Researcher: The target is a spore coat protein U/FanG domain-containing protein from Sphingomonadaceae.

Target sequence: MAETSRTFRVGAVIANGCAVSAETGGSWGSIDLGSVNGVDGGAAQGSLVTAVAAGLQIDCTPGMSVTLTADNGTQPANGVRQLVHATRPADRLPYQLFANGSQTPWTSQAIALAFPIGTSRLSVPVQARAVVQRGVAAGRYSDVVRITVTW

Starting nanobody, numbered sequentially: QVQLVESGGSLVQPGGSLRLSCAASGRTSSLYAMGWFRQAPGKEREFVAAILLVNDAANYADSAKGRFTLSRDNTKNTVYLQMNSLKPDDTAVYYCAASRSNIITNPPDQFDYWGQGTQVTVSS

A model of the two together, with the target as the first chain:
């Protein structure tokens, strides 16, 4: 009784990649600092909320790393981000961003996300803080920050 | 449960080169990044460079780009900072740091473990 055998290979290629979740229009979400009485002023803060997470959610192939950077907003002054009054562009409120619970403002430094084996999703908490001076003009103040993801 | 030990700090002339080493011991499997910070007298501790342990990707502070290179040896428990074209402004105590977080930002409060520091002095 004789035997013979042969083999064949089975293989696939899994490509590296990342996906980010966005609301309609390409926005990740918003940070609402709430309302502050313009007569008294005061401190205001809020956290980034998206449709899917409390923070910047990044999905990537395990084994990858990516970097996040944030711009200085649409109307920075001397490198400081500003919330701009909706109808009075000269009326502005400086604010700062903080990432991942850091006490150091998030300005131009990159945030790295490492995806070890078994991890395909990370969320980065982001907080904004402002101190509103007394006597600022009433109204809605806003800014837009662009986040760049590089891998 | 991680210990970091720096070595290689010394006095060098401007334009010179120096290589710093940081050896990690203990529960090193919990680490996701290792890096270097520096602190000059009267200044705050500042980020220099960090390397991600998942894929050896490195990032650098603007003051270090083009002059400093961060690398690891094949054992993956030691990182090196090769410093070239040294200037007097590079004089500082250099600290090794490590993070257990998958989300690695550059501020010092984002690193869990620190070495004792090694002095680098650049003077003519």
């Amino acid at each position: 009784m004789a035997e013979t055998s042969r083999t064949f290979r089975v293989g696939a290629v899994i490509a590296n990649g990342c996906a980010v979740s966005a609301e309609t229009g390409g926005s990740w979400g918003s940070i609402d600092l709430g309302s502050v009485n313009g007569v008294d002023g005061g401190a205001a803060q809020g956290s980034l909320v998206t449709a899917v997470a409390a923070g910047l959610q990044i999905d990537c192939t395990p084994g990858m790393s990516v970097t996040l950077t944030a711009d200085n907003g649409t109307q920075p002054a001397n490198g400081v981000r500003q919330l701009v009054h909706a109808t009075r562009p000269a009326d502005r409120l400086p604010y700062q961003l903080f990432a991942n619970g850091s006490q150091t403002p998030w300005t131009s430094q990159a945030i790295a996300l490492a995806f070890p084996i078994g991890t395909s999703r990370l969320s980065v908490p982001v907080q904004a803080r402002a101190v509103v001076q007394r006597g600022v003009a009433a109204g809605r103040y806003s800014d837009v920050v662009r986040i760049t993801v590089t891998w | 449960q991680v210990q970091l030990v720096e070595s290689g700090g010394s006095l060098v002339q401007p334009g010179g080169s120096l290589r710093l080493s940081c050896a990690a011991s203990g529960r090193t499997s919990s680490l996701y990044a290792m890096g270097w910070f520096r602190q000059a007298p009267g200044k705050e501790r500042e980020f220099v460079a960090a390397i991600l342990l998942v894929n050896d990707a490195a990032n650098y502070a603007d003051s270090a780009k083009g002059r400093f290179t961060l690398s690891r040896d094949n054992t993956k428990n030691t990182v090196y900072l090769q410093m070239n074209s040294l200037k007097p402004d590079d004089t500082a105590v250099y600290y090794c740091a490590a993070s257990r977080s998958n989300i690695i930002t550059n501020p010092p409060d984002q690193f869990d473990y620190w070495g004792q520091g090694t002095q680098v002095t650049v003077s003519s």

Modeller: Every structure and binding outcome here is computed rather than measured.

Researcher: The first trial is D to W at binder position 109, in CDR3. The aspartate lies against target S102, hydrogen-bonding to it and to the Q103 backbone. True or false: this weakens binding.

Modeller: True, it is predicted to become far weaker, with no reliable binding mode. Tryptophan probably cannot reproduce the carboxylate's hydrogen bonds and may crowd this polar loop. The starting design stays the parent.

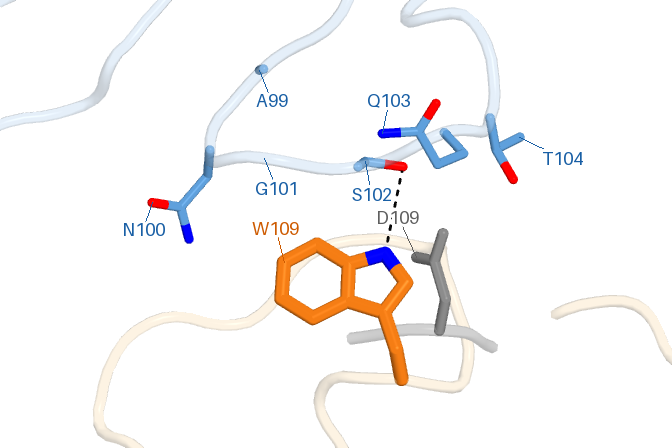
D to W at binder position 109 near target S102 and Q103, with the old side chain gray, the new one orange and target residues blue. These views use one predicted model apiece and draw its polar contacts as dashes; the description keeps to bonds found in a majority of the models.

Researcher: Next is P to L at binder position 107, a CDR3 residue resting on target T104. Good or bad for binding?

Modeller: Neither, by the prediction, so the parent stays. Leucine touches target T104 and Q109, and binder N106 gains a hydrogen bond to the target A110 backbone. Binder Q110 loses its bond to the target N100 backbone, so gains and losses may cancel.

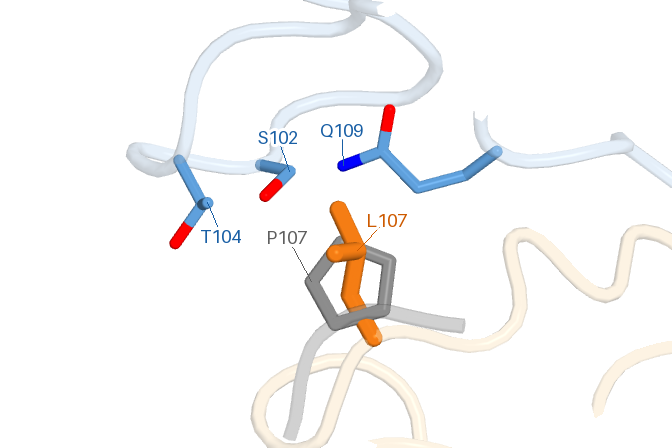
P to L at binder position 107, with target S102, T104 and Q109.

Researcher: Binder N106, in CDR3, only grazes target Q109 and A110. Tell me whether N to K at position 106 gains or loses affinity.

Modeller: It loses a great deal of predicted affinity, and no convincing complex forms, so it is discarded. Such light contacts don't explain that, though the added positive charge may be unwelcome.

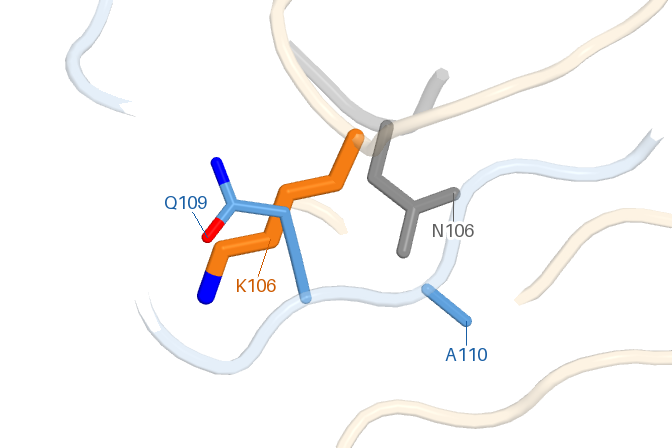
N to K at binder position 106, overlaid on the parent's pose, with target Q109 and A110.

Researcher: Binder I104, in CDR3, makes a backbone-to-backbone hydrogen bond with target A112. How would binding shift with I to E there?

Modeller: It is expected to weaken sharply, leaving no trustworthy pose, so isoleucine stays. Glutamate has the same backbone atoms, which suggests the trouble is a charge beside a nonpolar stretch of target strand.

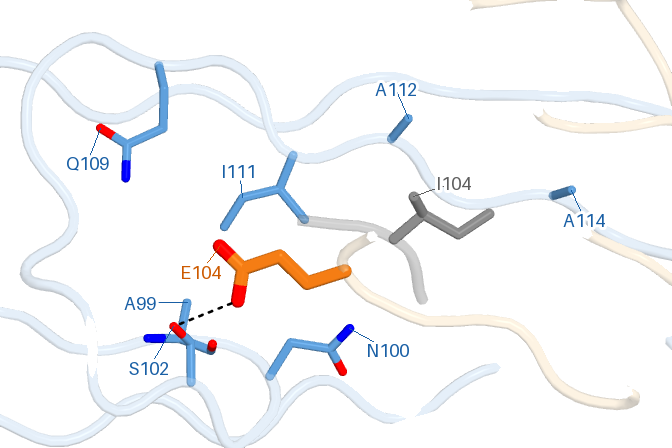
I to E at binder position 104, with target residues including I111, A112 and A114.

Researcher: In CDR2, binder N55 hydrogen-bonds to target S65. Would you keep or drop N to Q at position 55?

Modeller: Drop it; predicted binding suffers. Glutamine lies against target M64, S65 and A114 without that hydrogen bond, and binder V54 loses contact with target G63 and A114. The extra methylene probably misplaces the amide and nudges its neighbour away.

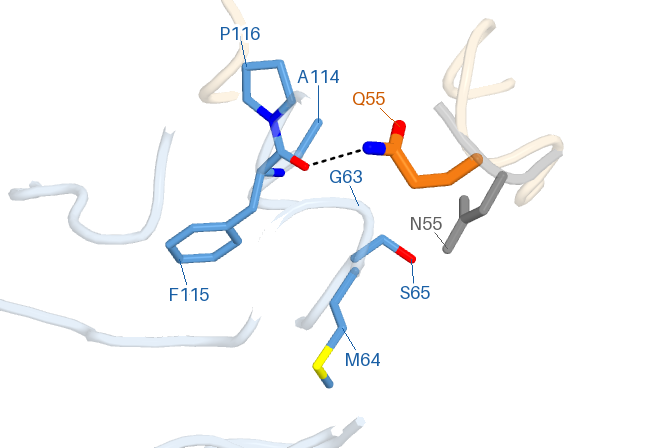
N to Q at binder position 55, with target G63, M64, S65 and A114.

Researcher: Binder T105, in CDR3, sits against target I111. Would T to Y at position 105 count as affinity-maturing?

Modeller: Yes, it matures predicted affinity, and this variant becomes the parent. Tyrosine keeps target I111 and also reaches A99, S102, W106 and Q109. Its ring likely fills space between strand and loop that threonine left empty.

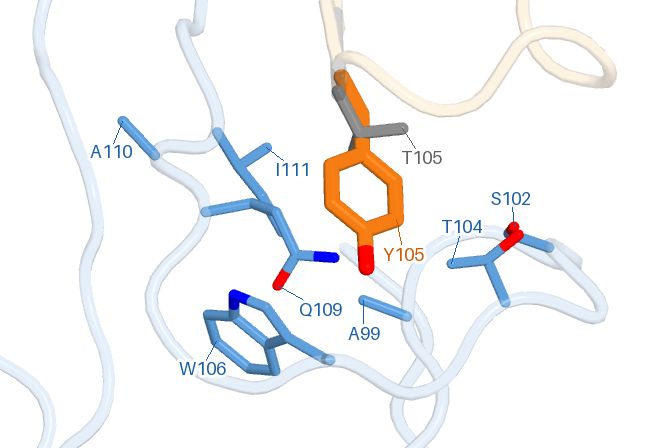
T to Y at binder position 105, with target A99, S102, W106, Q109 and I111.

Researcher: In this parent, binder N106 just brushes target Q109. True or false: N to I at position 106 weakens binding.

Modeller: False; modelled binding barely shifts, and the parent stands. Isoleucine settles against target Q109 for no clear benefit. The amide seems dispensable, so lysine's earlier loss may reflect its charge or length.

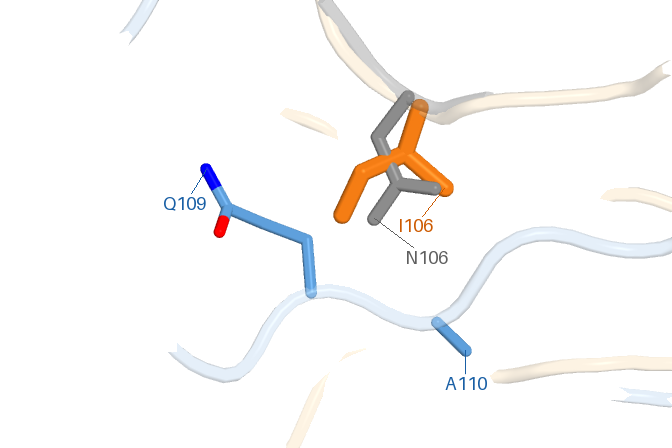
N to I at binder position 106, with target Q109 and A110.

Researcher: Now take P to Y at binder position 107, where proline still touches target T104. Good or bad?

Modeller: Bad for predicted binding, so proline stays. Tyrosine contacts target T104 and Q109, and hydrogen-bonds to Q109 and the P105 backbone. However, binder Y105 loses target Q109, and binder Q110 no longer packs against target S102. The ring, bulkier than leucine, may win its contacts at its neighbours' expense.

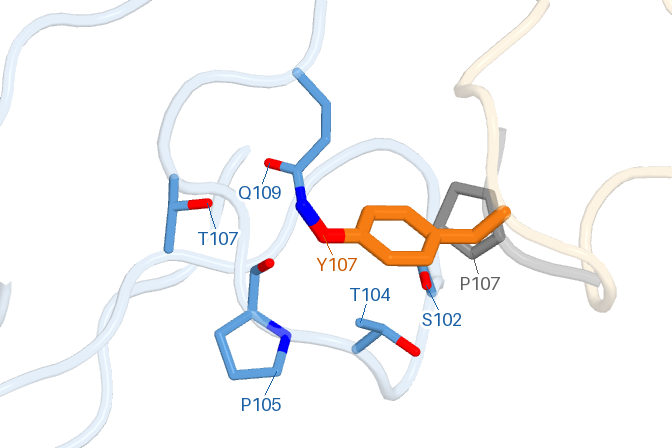
P to Y at binder position 107, with target T104, P105 and Q109.

Researcher: Binder D109 still bonds to target S102 and the Q103 backbone. Does D to E at position 109 gain or lose affinity?

Modeller: It loses predicted affinity and is set aside. Glutamate keeps those bonds and adds one to target T104, while binder Y105 gains one to the target W106 backbone. Binder Q110 loses its packing against target S102. The contacts don't readily explain the decline, but together with the tryptophan result it suggests a short carboxylate fits best.

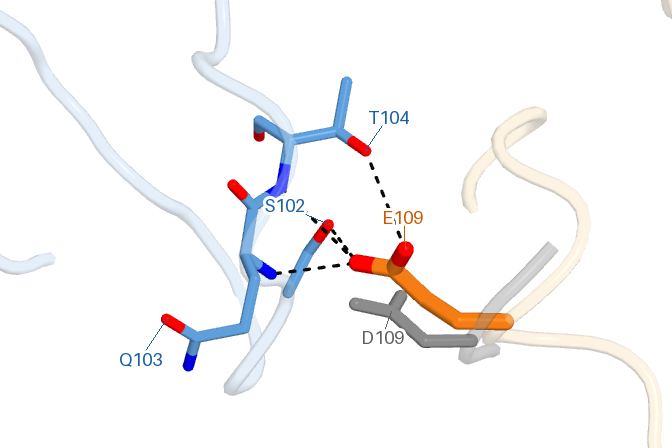
D to E at binder position 109, with target S102, Q103 and T104.

Researcher: Binder I103, in CDR3, nestles against target N100 and V124. How would binding shift with I to W there?

Modeller: It is predicted to fall steeply, with no dependable docking, so the parent is unchanged. Both residues are hydrophobic, so the likely problem is shape: the broad indole may not fit where isoleucine does.

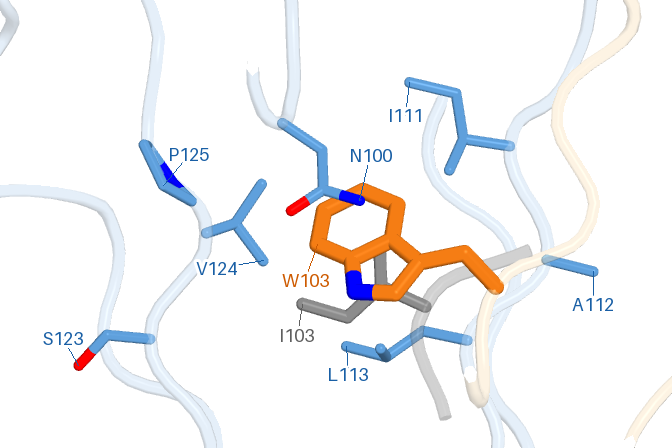
I to W at binder position 103, with target residues including N100, L113 and V124.

Researcher: Consider P to K at binder position 107, again replacing the proline on target T104. Keep or drop?

Modeller: Drop it; computed binding suffers badly, and the complex becomes uncertain. Leucine was tolerated in the starting design, so losing proline's ring seems an insufficient explanation. As at binder position 106, a long, positively charged side chain may suit this patch poorly.

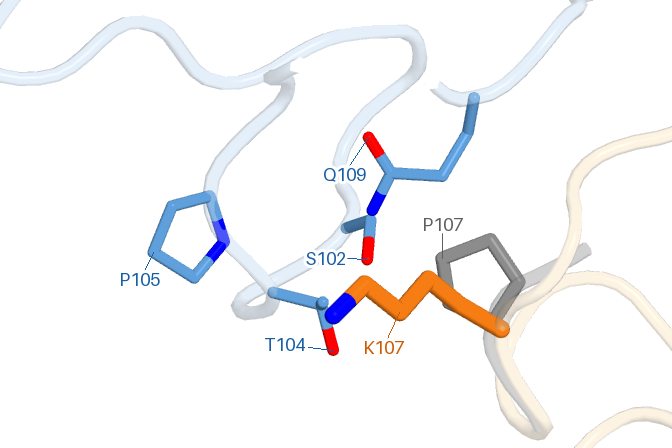
P to K at binder position 107, overlaid on the parent's pose, with target T104, P105 and Q109.

Researcher: Binder N102, in CDR3, pairs its backbone with target A114 and touches P116 and L122. Is N to G at position 102 affinity-maturing?

Modeller: No, it erodes predicted affinity and isn't carried forward. The backbone bond survives, but the contacts with target P116 and L122 vanish. Binder L52 trades target A112 for A114, and binder Q110 stops packing against target S102. Glycine probably leaves a gap and loosens the loop.

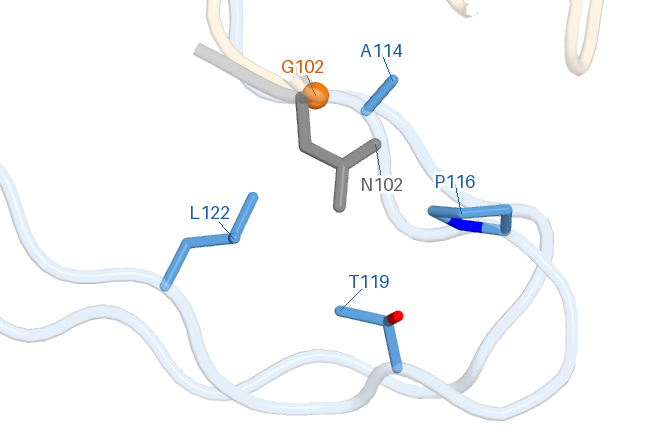
N to G at binder position 102, with target A114, P116 and L122.

Researcher: In CDR2, binder L52 leans on target A112. True or false: L to E at position 52 weakens binding.

Modeller: True, the prediction is far weaker binding and no credible pose, so leucine stays. This echoes glutamate at binder position 104: covering a carboxylate near target A112 likely strips away its water without supplying a partner.

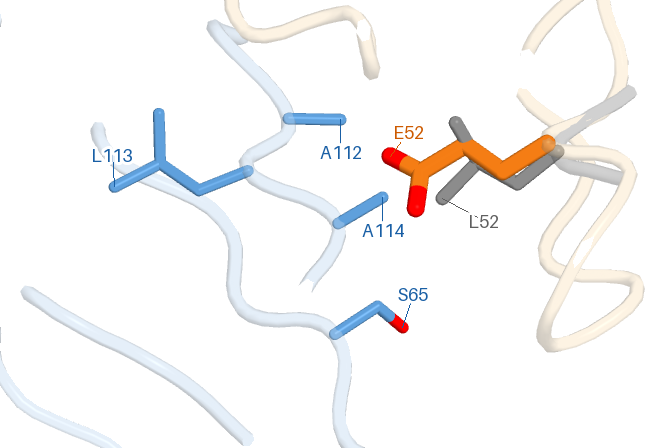
L to E at binder position 52, overlaid on the parent's pose, with target S65, A112 and A114.

Researcher: Binder I104 still has its backbone bond to target A112. Is I to F at position 104 good or bad?

Modeller: Good for predicted binding, and this becomes the parent. Phenylalanine keeps the bond and packs against target A112, although binder L52 loses that residue and binder Y32 loses target P116. A flat, nonpolar ring plausibly covers the small alanine well, without glutamate's cost of burying a charge.

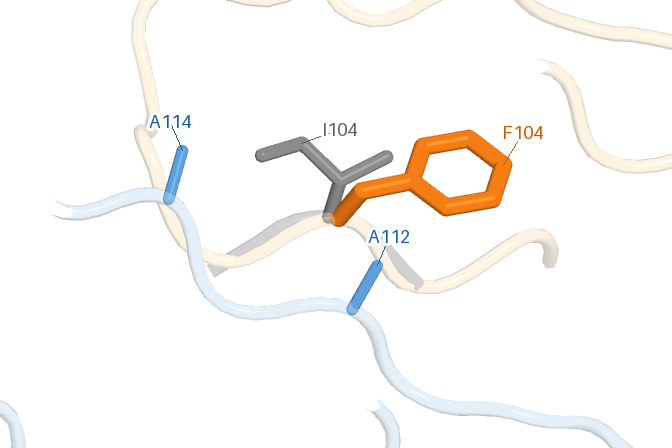
I to F at binder position 104, with target A112 and A114.

Researcher: In this parent, binder N102 bonds to the target A114 backbone and touches L122. Does N to P at position 102 gain or lose affinity?

Modeller: It gains predicted affinity and is kept. Proline preserves both contacts, and binder Y32, in CDR1, regains target P116. Lacking a backbone NH, proline must bond through its carbonyl. Its ring may hold the loop in a binding shape, where glycine would add flexibility.

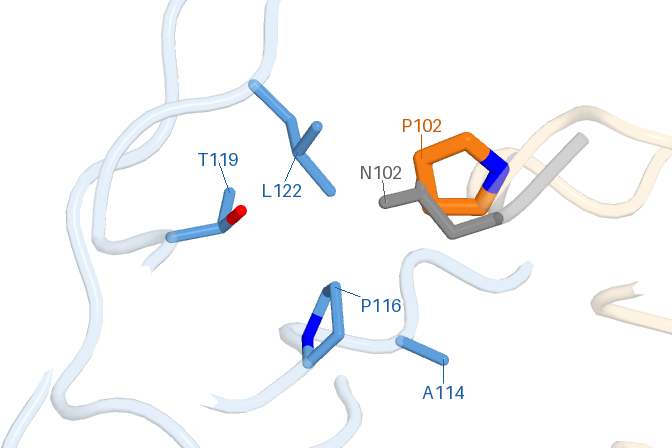
N to P at binder position 102, with target A114, P116 and L122.

Researcher: Which design is best overall?

Modeller: The one combining N to P at position 102, I to F at 104 and T to Y at 105. It is predicted to bind far better than the start, with a confidently modelled interface.

Its sequence is: QVQLVESGGSLVQPGGSLRLSCAASGRTSSLYAMGWFRQAPGKEREFVAAILLVNDAANYADSAKGRFTLSRDNTKNTVYLQMNSLKPDDTAVYYCAASRSPIFYNPPDQFDYWGQGTQVTVSS

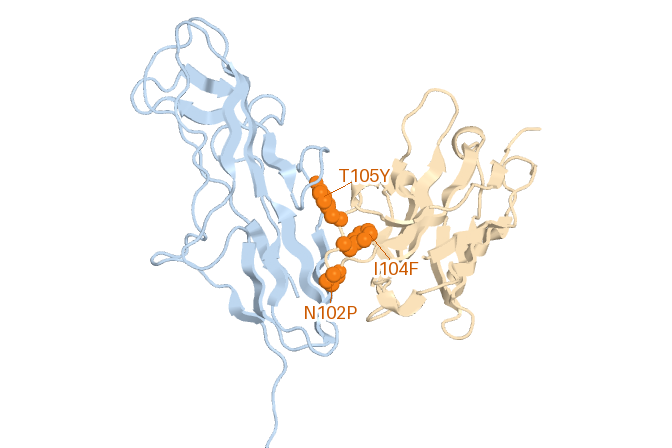
The final complex, with the target pale blue, the binder pale orange and side chains that differ from the start as orange spheres.

Researcher: What does this target want from a binder?

Modeller: The predictions favor a CDR3 whose positions 102 and 104 pair their backbones with target A114 and A112. They favor rigid proline at binder position 102, isoleucine at 103 against target N100 and V124, phenylalanine at 104, and tyrosine at 105 reaching from target I111 to W106.

The target's polar loop is best met by binder D109, bonding to target S102 and Q103, and by binder Q110, bonding to target N100, though that glutamine was never varied. Binder position 107 suits proline or leucine, while Y32 and V54 add contacts with target P116 and A114 respectively.

On the binder, the predictions disfavor glutamate at 52 or 104, lysine at 106 or 107, bulky rings at 103, 107 or 109, and glycine at 102. Even one extra methylene at 55 or 109 costs predicted affinity, so fit appears to matter more than added contacts.